# Mutating a nanobody against the FAD assembly factor SdhE

Target, SdhE from Rickettsiales: MNNKNRSNLIKRLLYQSCNRGCKETDLIIGNFAKQYLQNMDDQDLETFDAILQMNDADIYDWYTKKKDIPLEFMSQVMTRVMEFKPTPK

Starting nanobody, numbered sequentially along the chain: QVQLVESGGGMVQPGGSLRLSCAASGFTFSSYDMSWVRRAPGKGPEWVSYISRSGSIILYADSVKGRFTISRDNAKNTLYLQMNSLKPEDTALYYCARLGGFGPSASYWGQGTQVTVSS

Modelled complex:
Amino acid sequence: MNNKNRSNLIKRLLYQSCNRGCKETDLIIGNFAKQYLQNMDDQDLETFDAILQMNDADIYDWYTKKKDIPLEFMSQVMTRVMEFKPTPK
Amino acid sequence: QVQLVESGGGMVQPGGSLRLSCAASGFTFSSYDMSWVRRAPGKGPEWVSYISRSGSIILYADSVKGRFTISRDNAKNTLYLQMNSLKPEDTALYYCARLGGFGPSASYWGQGTQVTVSS
């Protein structure tokens, strides 16, 4: 991926992470993206994009361990999201 | 040179136990999530278990929950799978996998260690 396409992807993913329309996932996903997105390689960015396409109810159920994550959805990016502890403002 | 070397397989009777090990070299083991994958005769790969880099997240396939335990020792660069109450359907070639990206297909794999469960 070239630098221009990478920069545009990062801007889109950051916007989507912070504007999910659910307070809990905005806090978790938005703050995660602010902290890590710029340091992800191209593979991790594509993986994160796929995670953002999942619905907020499932993401939150996995985060709170109400449901197990299906093994086919696990990745290093997913585990970092699930382990992330957002800091209160 | 990423290397993953599985060991500890063998033949056991139903109800028996085995402990698989995977020795990792050529990369910073503690920075990577790891998994066990198995391939039974005539079947495609099946995810068995997943462990995050710190060990804080551990997952199992439903078919092995309560019988198998994944663990890692980051100081020894080694991944483990304790397999108890083994069944004939657990017969497979077991692979250690280092994960990268989304999904199981983006991984480095070892050569595998054979587990055979029969009476």

All structures and outcomes here are computed predictions, and none has been measured in the lab.

## Mutant 1

If Asp33 to Ser, Ser52 to Ala, Ser54 to Glu and Ser56 to Gly are introduced into the binder, binding is predicted to weaken. In CDR1, Asp33 hydrogen-bonds to target Gln76 and Thr79, while Ser52 and Ser56 in CDR2 bond to target Glu83. The mutant has no reliable bound structure. Losing Asp33 or placing an acid near Glu83 may hurt, but these effects cannot be separated. The starting design remains the baseline.

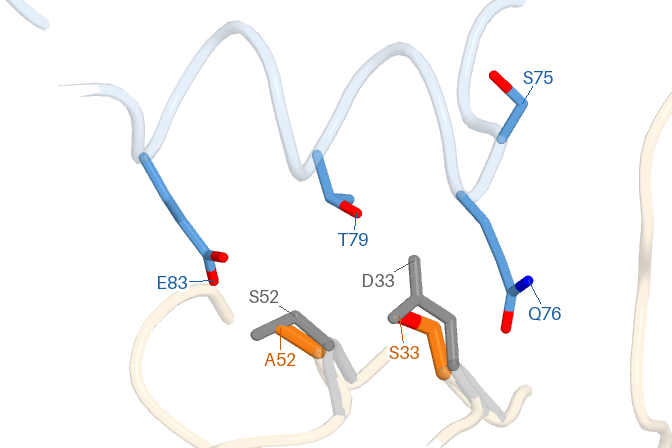
Asp33 to Ser and Ser52 to Ala, overlaid on the earlier pose near target Gln76, Thr79 and Glu83, with old side chains gray, new ones orange and target residues blue. Only one of the repeated predictions is pictured each time, with dashes for its possible hydrogen bonds; the text goes by what most predictions agree on, which may be fewer bonds.

## Mutant 2

Gly100 to Ser, Phe102 to His, Gly103 to Tyr and Pro104 to Arg, all in CDR3, are together predicted to be favorable for binding. Position 102 gives up its packing against target Thr47, Met54 and Phe73. In exchange, Tyr103 lies against target Leu71 and Glu72 and pairs backbones with Met74, where glycine makes no lasting contact. Binder Asp33 also gains a salt bridge to target Arg80. No single mutation can take the credit, and all four enter the baseline.

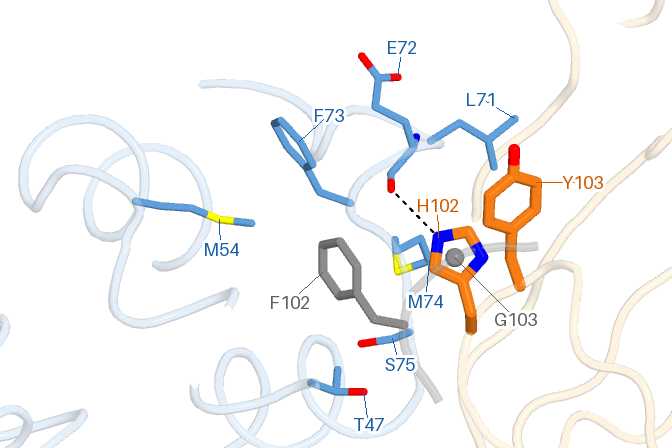
Phe102 to His and Gly103 to Tyr, with target Thr47, Met54 and Leu71 through Ser75.

## Mutant 3

Following Ser52 to Ala, Ser56 to Lys and Leu99 to Met, predicted affinity increases over the baseline. Positions 52 and 56 lose their hydrogen bonds to target Glu83, though Ala52 still rests on target Thr79. In CDR3, the backbone bond to target Gln76 passes from residue 99 to Ser100, Gly101 gains one to target Thr47, and Tyr103 releases target Leu71 and Met74. These mixed changes offer no single explanation. All three mutations are carried forward.

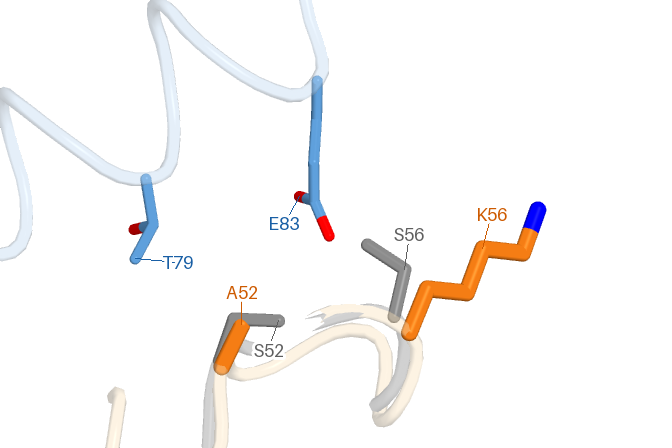
Ser52 to Ala and Ser56 to Lys beside target Thr79 and Glu83.

## Mutant 4

The expected consequence of Gly101 to Leu is weakened binding. The leucine adds contact with target Asp44 and keeps the backbone bond to Thr47. However, binder Ser31 and Ser100 lose their backbone bonds to target Arg80 and Gln76, respectively, although Met99 picks one up to Gln76. Glycine's small size or flexibility probably helps CDR3 settle, and it stays.

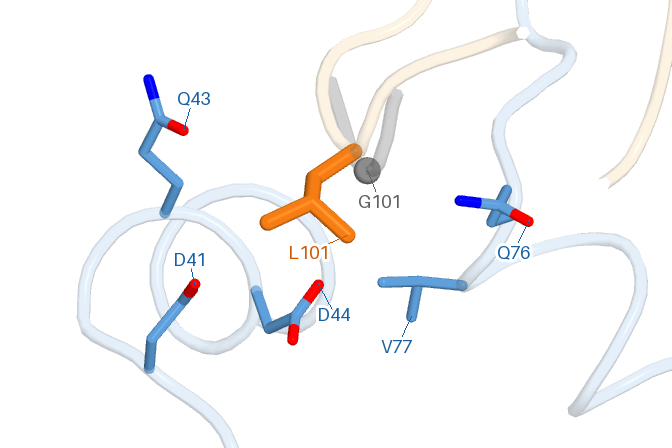
Gly101 to Leu among target Gln43, Asp44 and Gln76.

## Mutant 5

If Ser54 to Glu, Ile57 to Leu and Ser100 to Thr are applied, predicted binding goes down sharply. In the baseline, Ser54 hydrogen-bonds to target Glu83, Ile57 covers target Thr79, Met82 and Glu83, and Ser100 pairs backbones with target Gln76. The mutant cannot be placed with confidence. Repulsion between the new glutamate and Glu83 is plausible, though the two shape changes may also contribute.

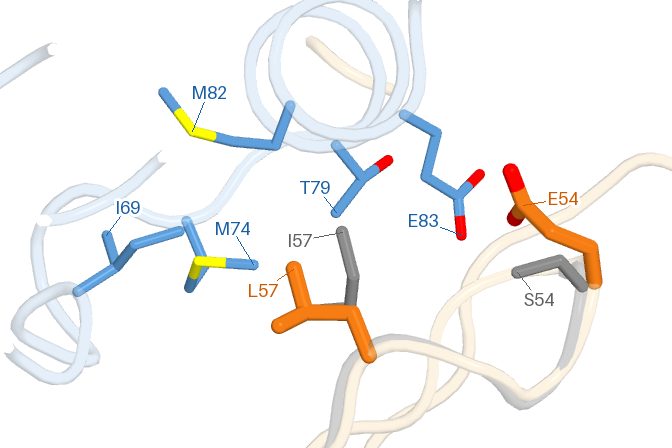
Ile57 to Leu and Ser54 to Glu, overlaid on the earlier pose near target Thr79, Met82 and Glu83.

## Mutant 6

Relative to the baseline, Tyr50 to Met, Ser54 to Asn and His102 to Ala seem to strongly disfavor complex formation in the model. Tyr50 in CDR2 lies across target Met74, Ser75 and Thr79 and hydrogen-bonds to the backbone of Ser75 and Gln76. Ser54 and His102 meet target Glu83 and Gln43. No dependable pose emerges. Methionine lacks both ring and hydroxyl, which makes position 50 a reasonable suspect.

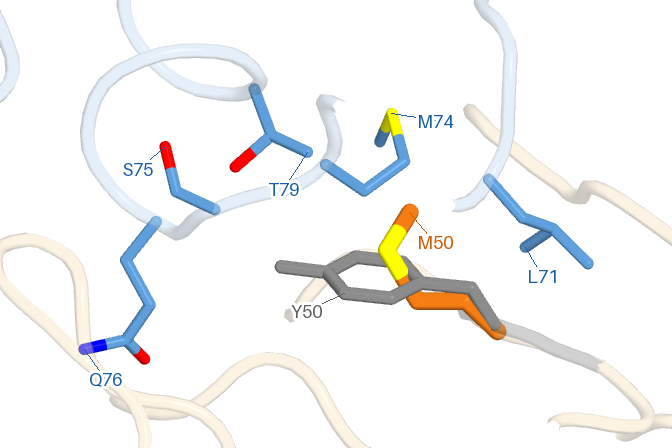
Tyr50 to Met, overlaid on the earlier pose near target Met74, Ser75, Gln76 and Thr79.

## Mutant 7

Introducing Ala52 to Ser, Ser54 to Asp, His102 to Phe and Arg104 to Leu is predicted to weaken binding greatly. Phe102 reaches a largely hydrophobic target patch of Thr47, Ala50, Ile51, Met54 and Phe73. But the nanobody shifts: positions 52, 54 and 104 let go of target Thr79, Glu83 and Glu72, and binder Ser31, Asp33 and Tyr50 lose hydrogen bonds. Filling the patch apparently cannot repay so much disruption.

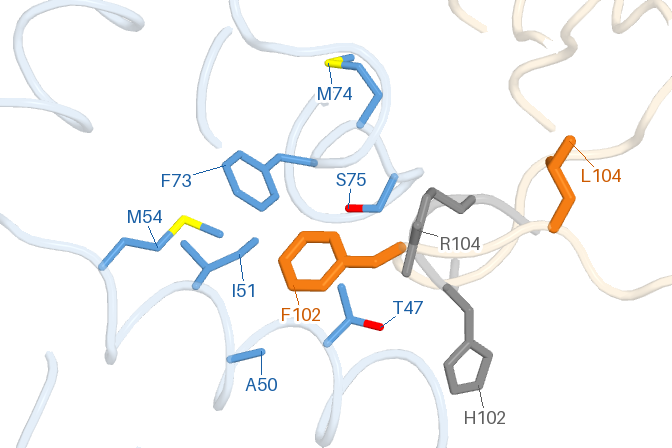
His102 to Phe and Arg104 to Leu, with target Thr47, Ala50, Ile51, Met54 and Phe73.

## Mutant 8

Ser100 to Arg, His102 to Phe and Arg104 to Gly are computed to be highly unfavorable for binding. The original residues contact target Gln76, Gln43 and Glu72, respectively, and the mutant finds no convincing pose. A bulky arginine might crowd the backbone pairing at position 100, while glycine might loosen CDR3, but neither idea is tested alone.

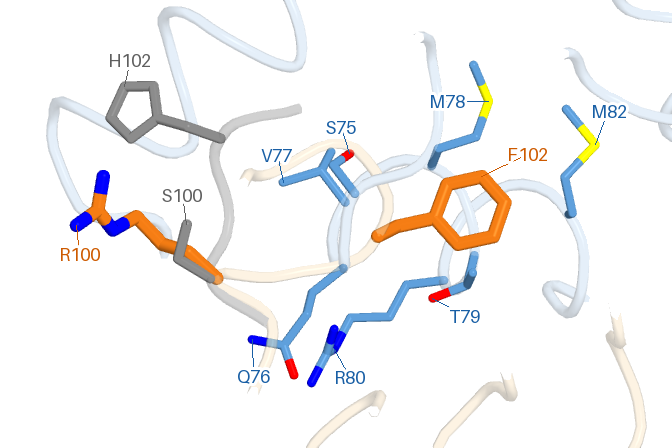
His102 to Phe and Ser100 to Arg, overlaid on the earlier pose near target Ser75 through Arg80.

## Mutant 9

After Ser31 to Ala, Tyr50 to Thr, Ile57 to Leu and His102 to Asn, modelled affinity falls far below the baseline. The replaced residues touch target Arg80, the Met74 to Glu83 stretch more broadly, and Gln43; the new contacts are uncertain. Threonine is probably too short to reproduce tyrosine's bonds to the target backbone, though the other mutations may share the blame.

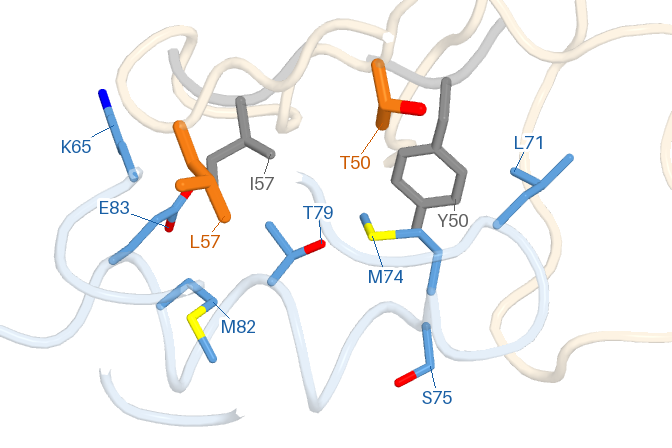
Ile57 to Leu and Tyr50 to Thr, with target Met74, Ser75, Thr79, Met82 and Glu83.

## Mutant 10

The predicted consequence of Arg53 to Tyr, Ser54 to Gly and Ser100 to Gly is much weaker binding. Tyr53 removes a positive charge beside target Arg80 and hydrogen-bonds to target Glu83, which looks attractive. Yet the glycines lose the serines' bonds to Glu83 and Gln76, and binder Tyr50 and Gly101 lose bonds to target Gln76 and Thr47. Extra flexibility in both loops may outweigh any local gain.

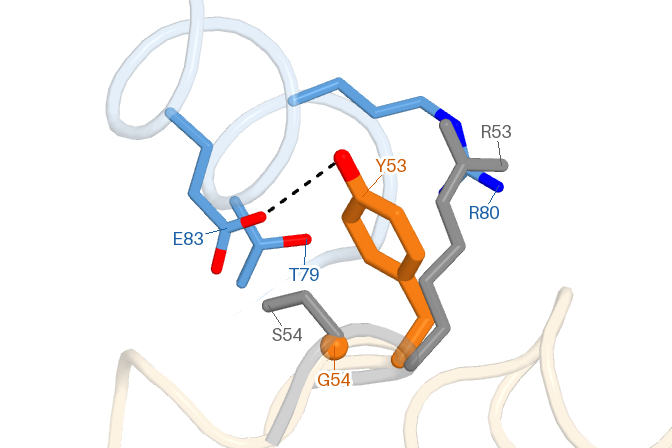
Arg53 to Tyr and Ser54 to Gly beside target Thr79, Arg80 and Glu83.

## Mutant 11

If Tyr32 to Arg, Ala52 to Val, Ile57 to Gln and Tyr103 to Pro are applied, binding is expected to drop steeply. Tyr32 only grazes the target, but Ala52 and Ile57 sit on target Thr79, and Tyr103 in this baseline rests against target Ala50 and Phe73. Proline removes that aromatic ring and constrains the backbone, while glutamine makes a packing residue polar. Without a trustworthy pose, the cause stays open.

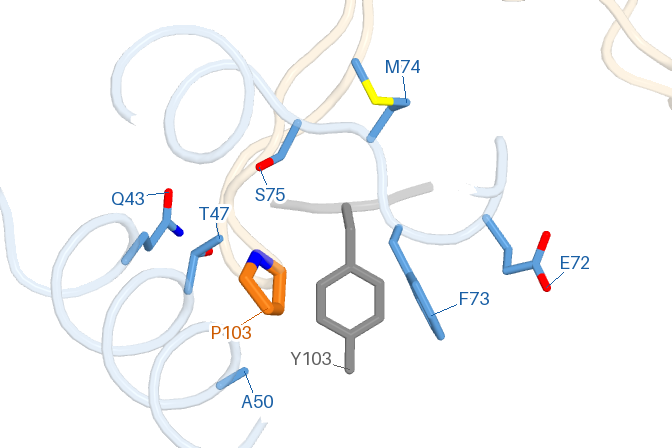
Tyr103 to Pro, overlaid on the earlier pose near target Thr47, Ala50 and Phe73.

## Mutant 12

Compared with the baseline, Ser31 to His, Tyr50 to Met, Leu59 to Lys and Tyr103 to Asn are predicted to heavily disfavor the complex. Lys59 gains a salt bridge to target Asp68. Meanwhile, His31 loses the bond to target Arg80, Met50 keeps only packing with target Met74, and Asn103 leaves target Ala50 and Phe73 for Leu71, Glu72 and Met74. The new polar contacts seem a poor substitute for those of the two tyrosines.

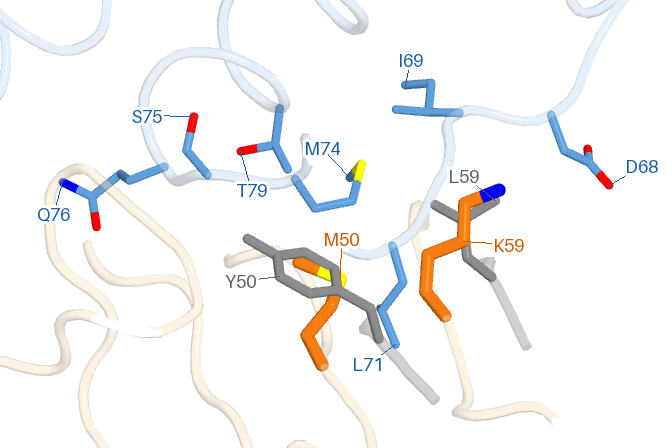
Leu59 to Lys and Tyr50 to Met, with target Asp68, Ile69, Leu71 and Met74.

## Mutant 13

If Ile57 to Asp is introduced alone, predicted binding weakens greatly. Isoleucine lays a hydrocarbon surface against Thr79, Met82 and Glu83 on the target helix, and with aspartate no reliable complex is modelled. The likely costs are lost hydrophobic packing and a negative charge next to Glu83.

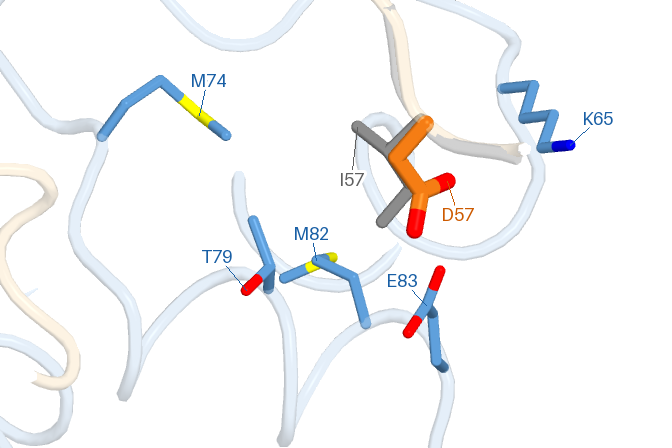
Ile57 to Asp, overlaid on the earlier pose near target Thr79, Met82 and Glu83.

## Mutant 14

Arg104 to Ile has essentially no predicted effect on binding. Isoleucine keeps the contact with target Glu72, adds Leu71 and pairs backbones with Met74. Binder framework residue Trp47 also meets Leu71. Arginine's charge appears dispensable, but the extra contacts bring no clear benefit, so the baseline keeps Arg104.

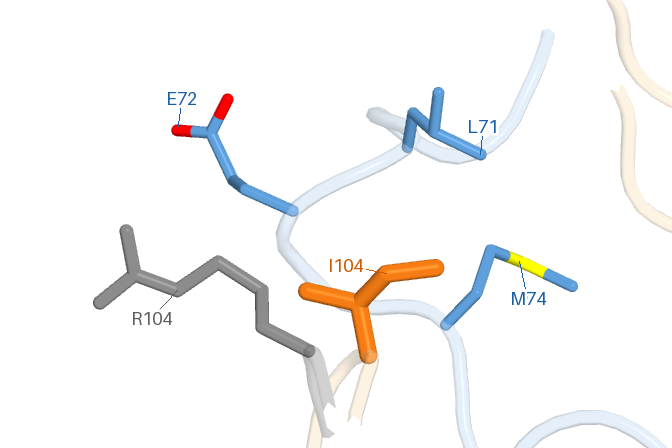
Arg104 to Ile beside target Leu71, Glu72 and Met74.

## Mutant 15

Following Tyr50 to Val, Ala52 to Leu and Gly101 to Thr, computed affinity decreases sharply. Valine cannot make tyrosine's side-chain bonds to target Ser75 and Gln76. The other mutations add bulk where small residues approach target Thr79 and Thr47. No credible pose results, so both lost anchoring and crowding remain possible causes.

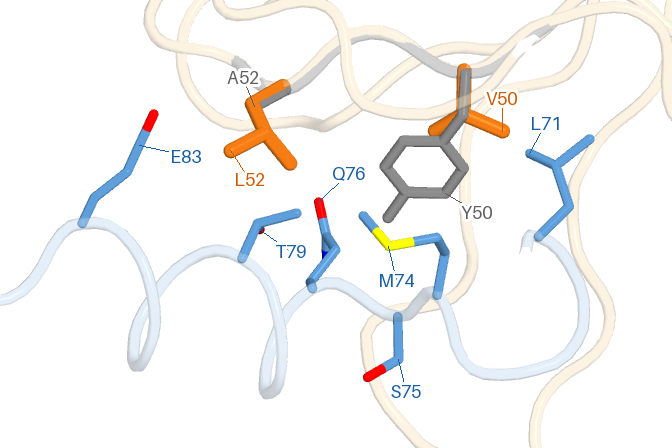
Tyr50 to Val and Ala52 to Leu, overlaid on the earlier pose near target Met74, Ser75, Gln76 and Thr79.

## Mutant 16

The modelled consequence of Asp33 to Lys is severely weakened binding. Aspartate sits against target Gln76 and Thr79, hydrogen-bonding to both, with target Arg80 nearby. The mutant's placement is uncertain, but a longer, positive side chain probably breaks the Thr79 bond and repels Arg80.

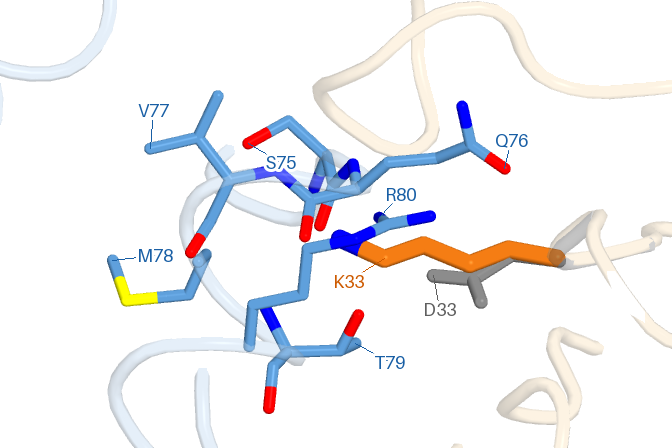
Asp33 to Lys, overlaid on the earlier pose near target Gln76, Thr79 and Arg80.

## Mutant 17

If Tyr50 to Lys is applied, predicted binding goes far down, and no well-defined pose remains. This isolates the tyrosine that covers target Met74, Ser75 and Thr79 and bonds to the target backbone. A flexible lysine presumably cannot match the flat ring, and burying its charge would be costly.

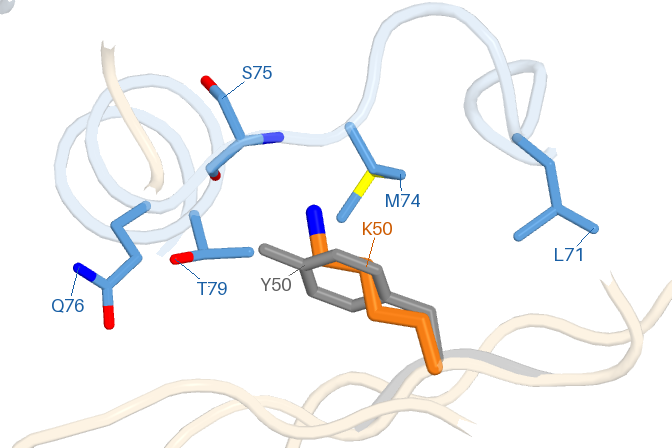
Tyr50 to Lys, overlaid on the earlier pose near target Met74, Ser75, Gln76 and Thr79.

## Mutant 18

Relative to the baseline, Tyr103 to Phe is predicted to strongly favor complex formation. Tyrosine contacts target Ala50 and Phe73, whereas phenylalanine also reaches Thr47, Ile51 and Met54. Removing the hydroxyl probably lets the ring settle into this hydrophobic patch without burying a polar group. Nearby, binder Gly101 gains a backbone bond to target Ser75, and His102 hydrogen-bonds to target Gln43 and Thr47. The mutation is kept.

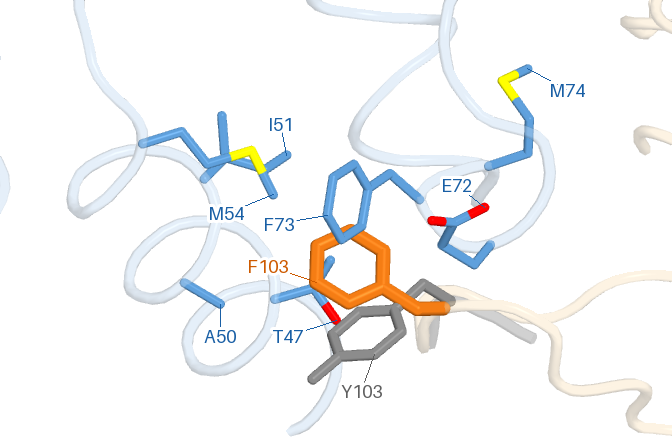
Tyr103 to Phe among target Thr47, Ala50, Ile51, Met54 and Phe73.

## What SdhE wants from a binder

The best design is mutant 18, which also carries the mutations of mutants 2 and 3 and is predicted to bind far better than the starting nanobody.

Final sequence: QVQLVESGGGMVQPGGSLRLSCAASGFTFSSYDMSWVRRAPGKGPEWVSYIARSGKIILYADSVKGRFTISRDNAKNTLYLQMNSLKPEDTALYYCARMSGHFRSASYWGQGTQVTVSS

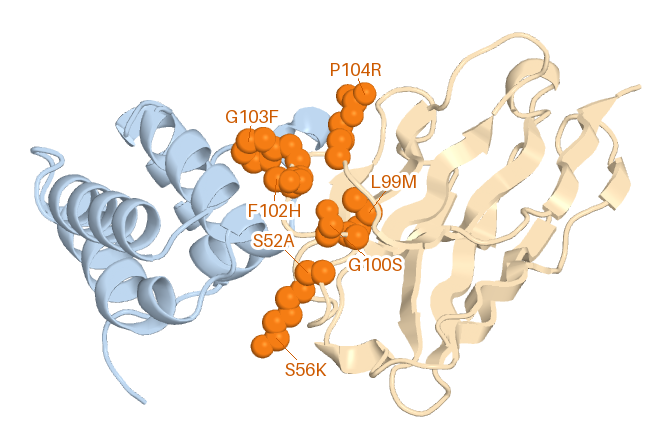
The whole final complex, with the target pale blue, the binder pale orange and side chains that differ from the start as orange spheres.

The predictions favor phenylalanine at binder position 103, filling the target patch around Ala50, Ile51, Met54 and Phe73. They also favor three anchors along the target's Met74 to Glu83 stretch: acidic Asp33 near Thr79 and Arg80, Tyr50 with its ring and hydroxyl, and hydrophobic Ile57. Glycine is preferred to leucine at 101. Small residues at 52, 54 and 100 and histidine at 102 fit the best design, though that evidence comes from combined mutations. Position 104 accepts either arginine or isoleucine.

The predictions argue against lysine at 33 or 50, aspartate at 57 and, less certainly, an acid at 54 beside target Glu83. They also disfavor gaining a salt bridge or extra packing at the expense of the anchors' existing contacts.